Interviewer: What is the target?

Designer: It is a phosphotyrosine protein phosphatase I domain-containing protein from Hortaea werneckii. The site is mostly helical, with adjoining loops, and mixes hydrophobic and charged side chains.

Interviewer: The target sequence is: MPASSIIGHDVDEKVKSLPRSTLVCTVLVQRVHIAGQQRHHYRRGNFISPKSHTNSMAPTSADPAASAGRPVSVLFVCLGNICRSPMAEGVFRNVTHAGTPQQHPLIKEIDSCGTGAYHAGDSPDSRTMSVLADNGLTDYKHRARKLRTPEDFLRFDYILGMDQDNVVDIRDEAKKAAKKGLVNQEEALAKVHLYGSFGGKSQKEQVQDPYYGARDGFTIAYDQLSRFSKGLVAHIEQEAARDLGKTTA

The starting minibinder, 65 residues long, is: QTETEMDIERQELLIKLLAYRLPVAIDEGVSPEDYRSREQTIEAAFETLDALIAKERAEIDRAAQ

Structure prediction before any mutation:
């Protein structure tokens, strides 16, 4: 069993065997927090910033140098924002432990929207909520909304279509905003991806719209979105490790 | 915001990422050798953080002159 040297405290074997991975992570994160508090006390004399720890500030949009080593925001997009993209959001929130003390340090905001406004204001489809609940995801709440141009392109770092039609529609919105001078086109387009490209069985794996199909279409979508969520997290971690490794010298 | 302040924030985020990934590695059956390597990396990262904080203090002291 791993030694407790990095924890800095003597912990008996029974305590070490129970939520050990959580204990180690919590102790290390607390050590960072304590160092930050001492740093701000020194800088003051009089100024202590609780925001130095984590998560306190939204990053500005998509300048690669500005986003290096900073948490990122993720937006999931389908047609109506009631079936696929709320399911994707719920799964990703769960995988990253959003809103908990164990939240992934690289993830900031998570949201979903639709390319159309047809269901604006509606709760997610009951079949989506049922599949999430069957997998223990009972706290997710959402109201359908349309993609907001230019705001979503400025606020989010990853804008993920469930299928290729979604990707085309998102890219068209980015181009329209760029023609109006509201966003930089290259920066906005660089944020847009097919979600399946991150953990799909191929670079082009899509989540088909299950709205008109049998219930198993929602289960298939859930399994796909679970794979894609892990692929996206791995990608975000790889990008951050590359960027942080470059700047640690 | 100074360059040193930015370096500190990046180093803090690196440590948090390393800490976050340790439970994942444990759940995936990390070898004793790999676990020890991860511990050494984390401790080195804290040493770097301490050095950056000391650098910031020196810069503050110099600016107060």
């Amino acid at each position: 069993m791993p030694a407790s040297s990095i924890i800095g405290h003597d912990v008996d074997e029974k305590v070490k065997s129970l939520p050990r991975s959580t204990l180690v992570c919590t102790v290390l994160v607390q050590r960072v927090h304590i160092a930050g508090q001492q740093r701000h006390h020194y800088r003051r004399g009089n100024f202590i910033s609780p925001k130095s720890h984590t998560n306190s500030m939204a990053p500005t949009s998509a300048d690669p140098a500005a986003s290096a080593g900073r948490p990122v925001s993720v937006l999931f997009v389908c047609l109506g924002n009631i079936c696929r993209s709320p399911m994707a959001e719920g799964v990703f929130r769960n995988v990253t432990h959003a809103g908990t003390p164990q939240q992934h340090p690289l993830i900031k905001e998570i949201d979903s929207c639709g390319t159309g406004a047809y269901h604006a204001g509606d709760s997610p489809d009951s079949r989506t909520m049922s599949v999430l609940a069957d997998n223990g995801l009972t706290d997710y709440k959402h109201r359908a909304r349309k993609l907001r141009t230019p705001e979503d392109f400025l606020r989010f770092d990853y804008i993920l279509g469930m299928d290729q039609d979604n990707v085309v529609d998102i890219r068209d919105e980015a181009k329209k905003a760029a023609k109006k001078g509201l966003v930089n086109q290259e920066e906005a387009l660089a944020k847009v991806h097919l979600y399946g490209s991150f953990g799909g069985k191929s670079q082009k794996e899509q989540v088909q719209d299950p709205y008109y199909g049998a219930r198993d279409g929602f289960t298939i979508a859930y399994d796909q979105l679970s794979r894609f969520s892990k692929g996206l997290v791995a990608h975000i971690e790889q990008e951050a490790a590359r960027d942080l490794g470059k700047t640690t010298a | 915001q100074t360059e040193t302040e930015m370096d500190i924030e990046r180093q803090e985020l690196l440590i948090k990422l390393l800490a976050y990934r340790l439970p994942v590695a444990i759940d995936e059956g990390v070898s004793p050798e790999d676990y020890r390597s991860r511990e050494q990396t984390i401790e080195a990262a804290f040493e770097t953080l301490d050095a950056l904080i000391a650098k910031e203090r020196a810069e503050i002291d110099r600016a107060a002159q």

How are its mutants judged?

Designer: Every effect comes from scoring a predicted interface, so structures and outcomes alike are computed, not measured. Each mutant is built from and compared with the parent sequence, the best binder so far.

Interviewer: What does Arg10Met + Leu17Tyr do?

Designer: Binder Arg10 rests against target Leu244 and Thr247, and binder Leu17 against target Leu106 and Glu237. Predicted binding is greatly reduced, with no reliable placement of the binder. Tyrosine may crowd its neighbours, but either substitution could be responsible.

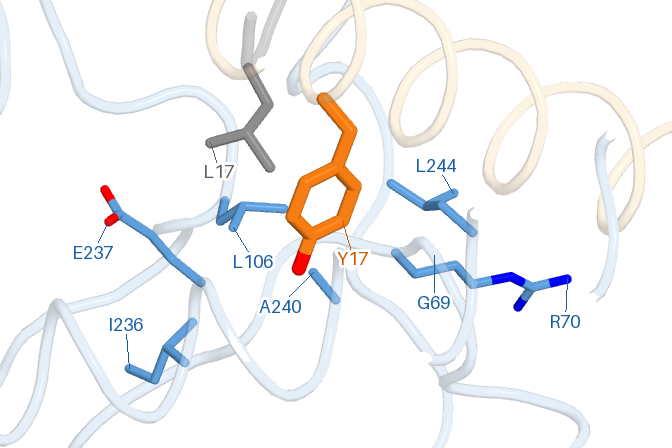
Leu17Tyr is overlaid on the parent pose near target Leu106 and Glu237, with the old side chain gray, the new one orange and target residues blue. The close-ups each come from a single predicted structure, whose polar contacts are dashed; the text follows the consensus of the predictions, so the two can differ.

Interviewer: And Ile8Tyr + Leu17His?

Designer: Binder Ile8 touches target Arg39, and Leu17 sits as before. Predicted binding is essentially unchanged. Tyr8 keeps that contact, while the pose shifts and His17 meets target His104 and Pro105, so gains may offset losses.

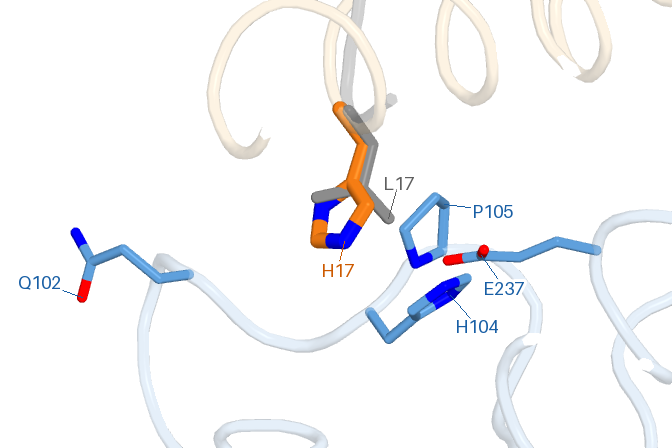
Leu17His appears near target His104 and Pro105, with the old binder overlaid on the new pose.

Interviewer: What about Tyr35Glu?

Designer: Binder Tyr35, in the second helix, has no stable target contact. The mutant underperforms in silico and cannot be placed with confidence. The contacts don't explain why.

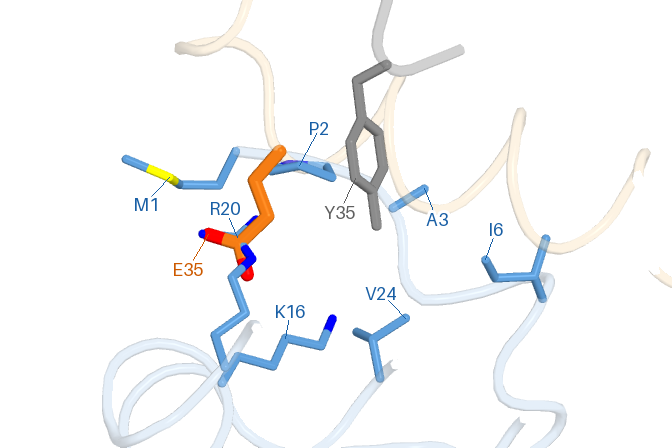
Tyr35Glu is overlaid on the parent pose near target Arg20 and Val24.

Interviewer: How does Arg57His fare?

Designer: Binder Arg57 lies against target Tyr42. The mutant is level by the score. Histidine touches the same ring, suggesting that this contact doesn't require arginine.

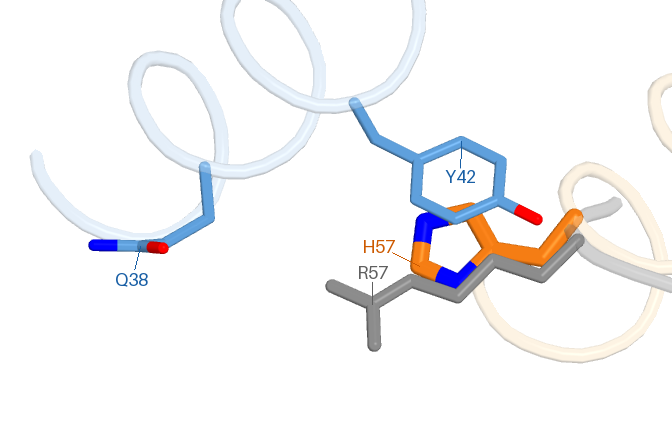
Arg57His is shown with target Gln38 and Tyr42.

Interviewer: And Arg21Gln?

Designer: Binder Arg21, in the first helix, forms a salt bridge with target Glu237. Predicted binding is improved, and this becomes the parent sequence. Gln21 lies against Glu237 and hydrogen-bonds to it, while binder Asp27 gains a hydrogen bond to target Ser21. The shorter amide may let the helix settle better.

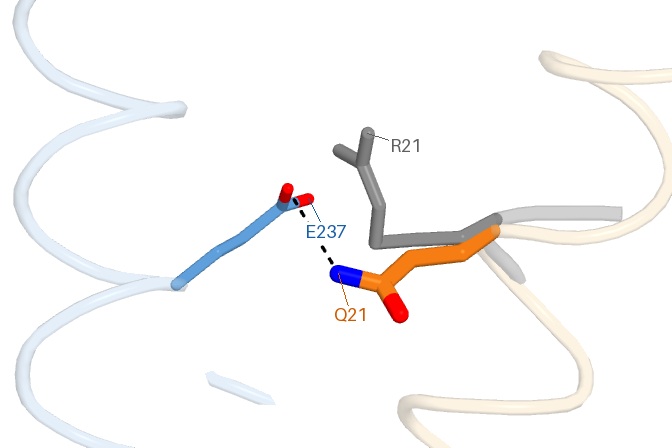
Arg21Gln is shown with target Glu237.

Interviewer: What happens with Pro23Met + Tyr35Arg?

Designer: Binder Pro23 touches target Ser21 and Cys25, while Tyr35 has no regular partner. The mutant is far superior by the score, and both substitutions carry forward. Met23 keeps proline's contacts and adds target Thr22, His97 and Gln102, whereas Arg35 only grazes target Val24. Binder Tyr20 also gains a hydrogen bond to the backbone of target Val95. Methionine plausibly fills space and regularizes the helix, though neither substitution is tested alone.

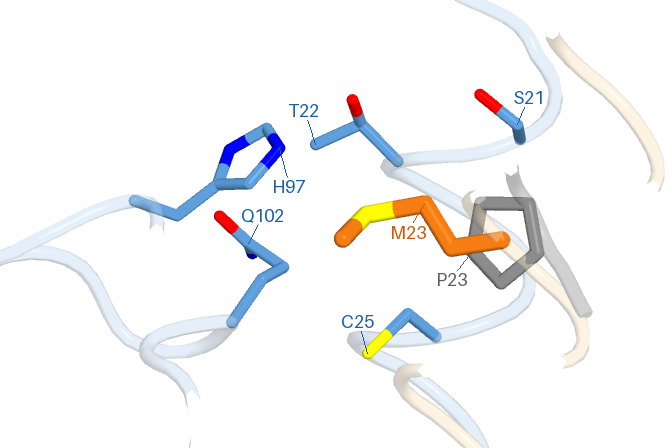
Pro23Met is shown with target Ser21, Thr22, Cys25, His97 and Gln102.

Interviewer: And Asp27Gly + Ile60Phe?

Designer: Binder Asp27 hydrogen-bonds to target Ser21, and binder Ile60 meets target Tyr42 and Asn46. The pair underperforms heavily in silico, leaving no dependable pose. Glycine may loosen the helix as it removes that bond, or phenylalanine may be too bulky.

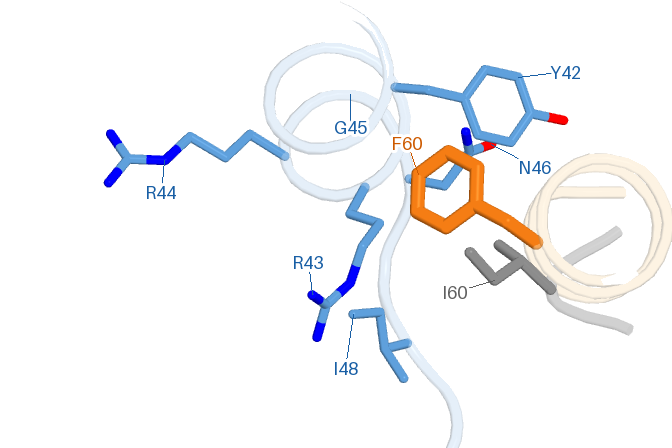
Ile60Phe is overlaid on the parent pose near target Tyr42, Arg43 and Asn46.

Interviewer: What about Gln21Asp?

Designer: Binder Gln21 donates a hydrogen bond to target Glu237. Predicted binding is reduced. Aspartate puts a negative charge beside that glutamate, probably repelling it, and binder Leu17 loses its contact there.

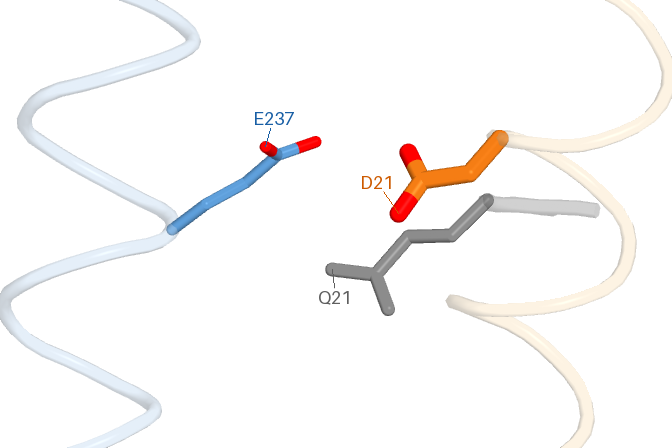
Gln21Asp is shown with target Glu237.

Interviewer: How does Tyr20His + Ile53Glu + Glu56Trp + Glu59His fare?

Designer: Binder Tyr20 bonds to target Val95 and touches Thr96, His104 and Pro105. Binder Ile53 brushes target Ala35 and Arg39, Glu56 pairs with target Arg39 and Arg43, and Glu59 has no lasting contact. The mutant is far inferior by the score, and its placement is uncertain. Losing tyrosine's bond or the salt bridges could explain this, but the effects can't be separated.

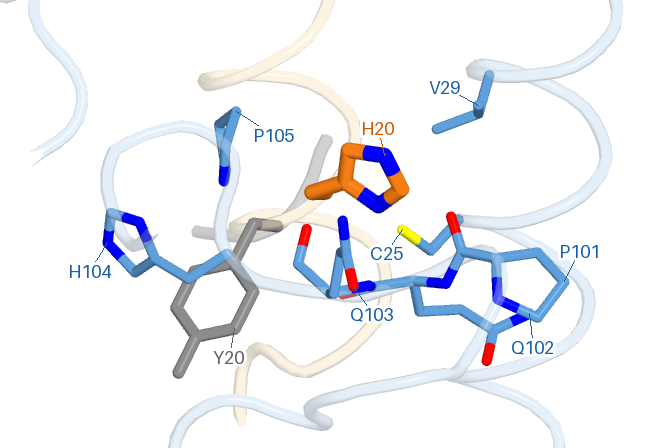
Tyr20His is overlaid on the parent pose near target Gln103, His104 and Pro105.

Interviewer: And Arg35Glu?

Designer: Binder Arg35 just reaches target Val24. Predicted binding is sharply reduced, and no reliable pose emerges. So light a contact doesn't account for that loss.

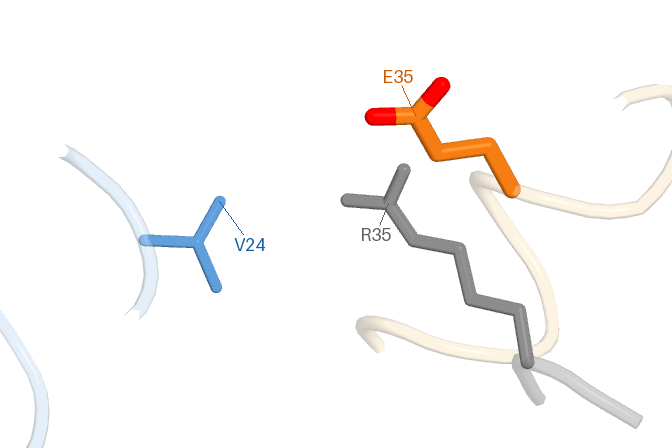
Arg35Glu is overlaid on the parent pose near target Val24.

Interviewer: What about Leu13Met + Asp34Glu + Arg35Glu + Glu39Met?

Designer: Binder Leu13 sits on target Pro105 and Leu106, Arg35 skims target Val24, and Asp34 and Glu39 lack stable contacts. This mutant outperforms the parent sequence in silico and replaces it. Met13 adds target Pro71, Glu35 forms a salt bridge with target Arg20, Met39 meets target Leu28, and Glu34 stays free. Since Glu35 alone is unfavorable in place of either tyrosine or arginine, its salt bridge probably depends on the accompanying substitutions.

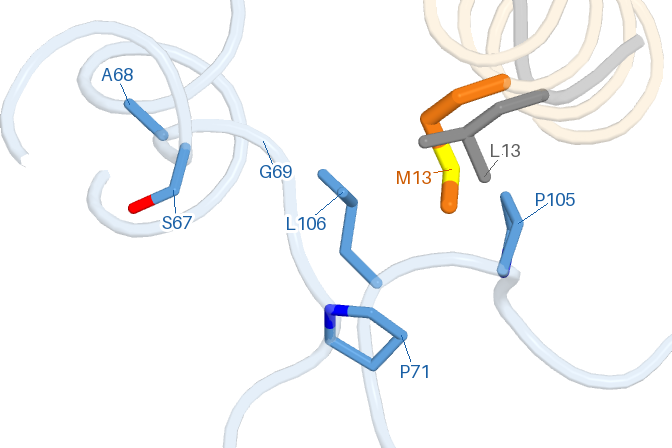
Leu13Met is shown with target Pro71, Pro105 and Leu106.

Interviewer: And Ile42Ala + Arg57Lys?

Designer: Binder Ile42 contacts target Leu28, and binder Arg57 target Tyr42. Predicted binding is about the same. Lys57 stays on Tyr42, but Ala42 hardly reaches Leu28 and binder Met39 loses it. New contacts, including binder Ala19 with target Cys25, may compensate.

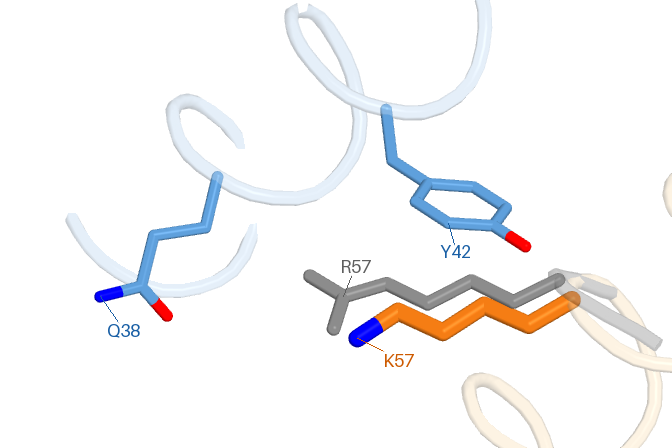
Arg57Lys is shown with target Gln38 and Tyr42.

Interviewer: What does Lys16Ile do?

Designer: Binder Lys16 lies along target Pro105. The mutant is inferior by the score. Ile16 keeps that contact and adds target Val32, but binder Met13 loses target Pro71 and Pro105, and Met23 loses target His97. The branched side chain may disturb how the helix sits.

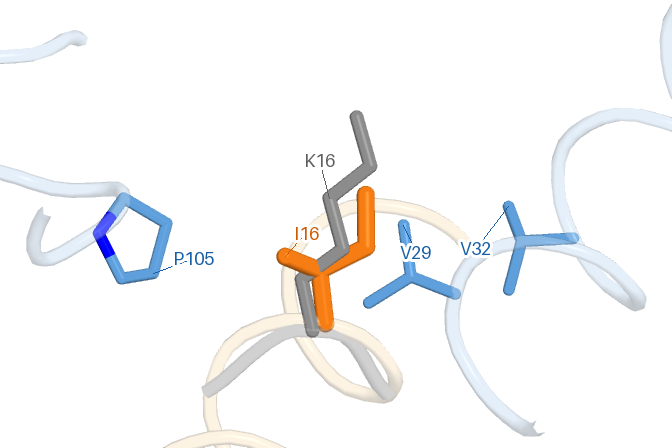
Lys16Ile is shown with target Val29, Val32 and Pro105.

Interviewer: And Glu43Gln?

Designer: Binder Glu43 makes a salt bridge with target Arg31. The mutant performs comparably in silico. Glutamine hydrogen-bonds to the same arginine, so a neutral polar partner seems sufficient.

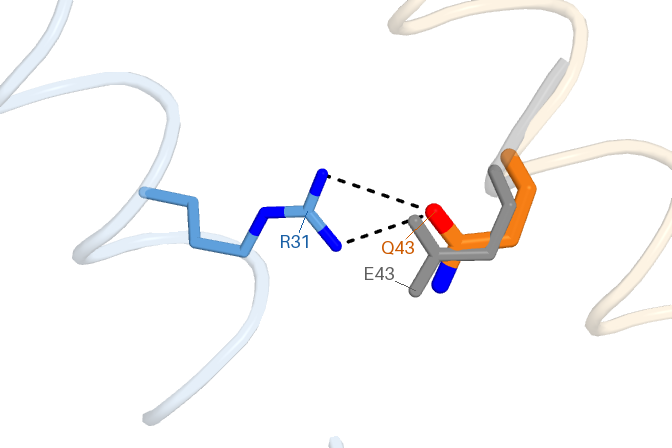
Glu43Gln is shown with target Arg31.

Interviewer: How about Ile26Val + Ile42Gln?

Designer: Binder Ile26 touches target Ser21, and binder Ile42 target Leu28. Predicted binding is reduced. Both replacements keep those partners, but binder Met39 leaves Leu28. The tolerated Ala42 mutant loses that contact too, so glutamine's polarity or valine's smaller size is a likelier cause.

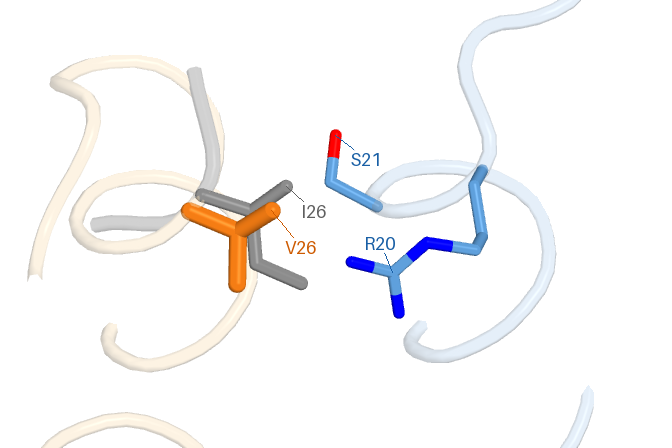
Ile26Val is shown with target Arg20 and Ser21.

Interviewer: And Met6His + Gln21His?

Designer: Binder Met6 has no consistent contact, while Gln21 hydrogen-bonds to target Glu237. By the score, it is roughly a tie. The pose shifts, His6 stays free, and His21 touches and bonds to Glu237, apparently standing in for glutamine.

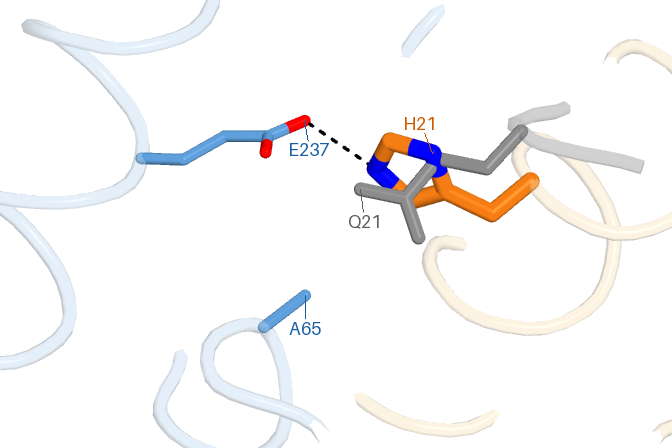
Gln21His is shown with target Ala65 and Glu237.

Interviewer: What does Met23Thr + Glu43Trp + Ile60Leu + Ala63Leu do?

Designer: Binder Met23 nestles among target Ser21, Thr22, Cys25, His97 and Gln102. Binder Glu43 pairs with target Arg31, Ile60 meets target Tyr42, Arg43 and Asn46, and Ala63 has no steady partner. The mutant underperforms by a wide margin in silico. Thr23 retains only Ser21, Trp43 touches Arg31 without a salt bridge, Leu60 loses Asn46, and Leu63 grazes target His53. Lost packing at position 23 is a plausible cause, though it isn't isolated.

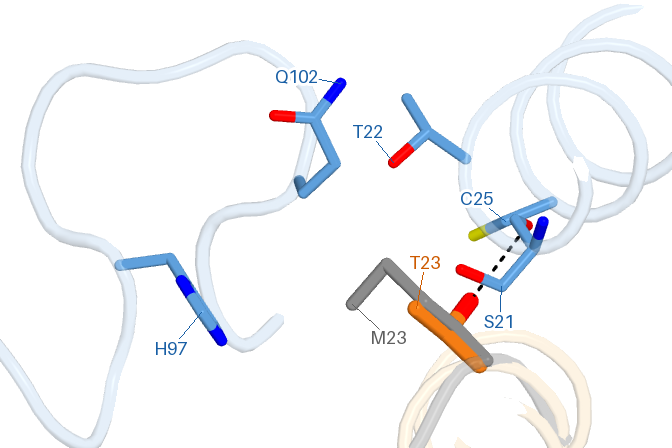
Met23Thr is shown with target Ser21, Thr22, Cys25, His97 and Gln102.

Interviewer: Which design ranks highest overall?

Designer: The one carrying Leu13Met + Arg21Gln + Pro23Met + Asp34Glu + Tyr35Glu + Glu39Met. It is far superior to the start by the score, and its predicted interface is confident.

Its sequence is: QTETEMDIERQEMLIKLLAYQLMVAIDEGVSPEEERSRMQTIEAAFETLDALIAKERAEIDRAAQ

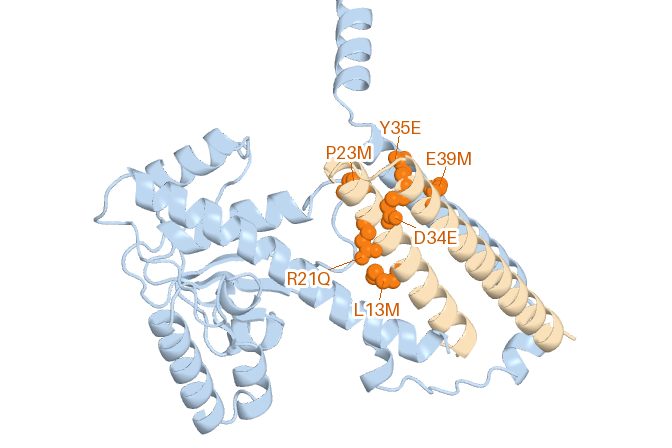
The whole complex shows the target in pale blue and the binder in pale orange, with side chains that differ from the start as orange spheres.

Interviewer: What does this target want from a binder?

Designer: On the binder's first helix, the predictions favor a neutral hydrogen-bond donor at 21, glutamine or histidine, facing target Glu237. They also favor designs with methionine at 23 reaching target Cys25 and His97, and with Met13, Lys16 and Tyr20 around target Pro105, although the evidence for 13, 20 and 23 comes from combined substitutions.

On the second helix, the favored design covers target Leu28 with hydrophobic Met39, Ile42 and Phe46, and sets Ile60 against target Tyr42. Its glutamates at 35, 43 and 56 meet the target's arginines. Position 43 also accepts glutamine, and 57 accepts histidine or lysine.

The predictions disfavor aspartate at 21, isoleucine at 16 and glutamate introduced alone at 35. Less certainly, they argue against shortening Met23, placing glycine at 27 or glutamine at 42, and putting large aromatics at 17, 43, 56 or 60.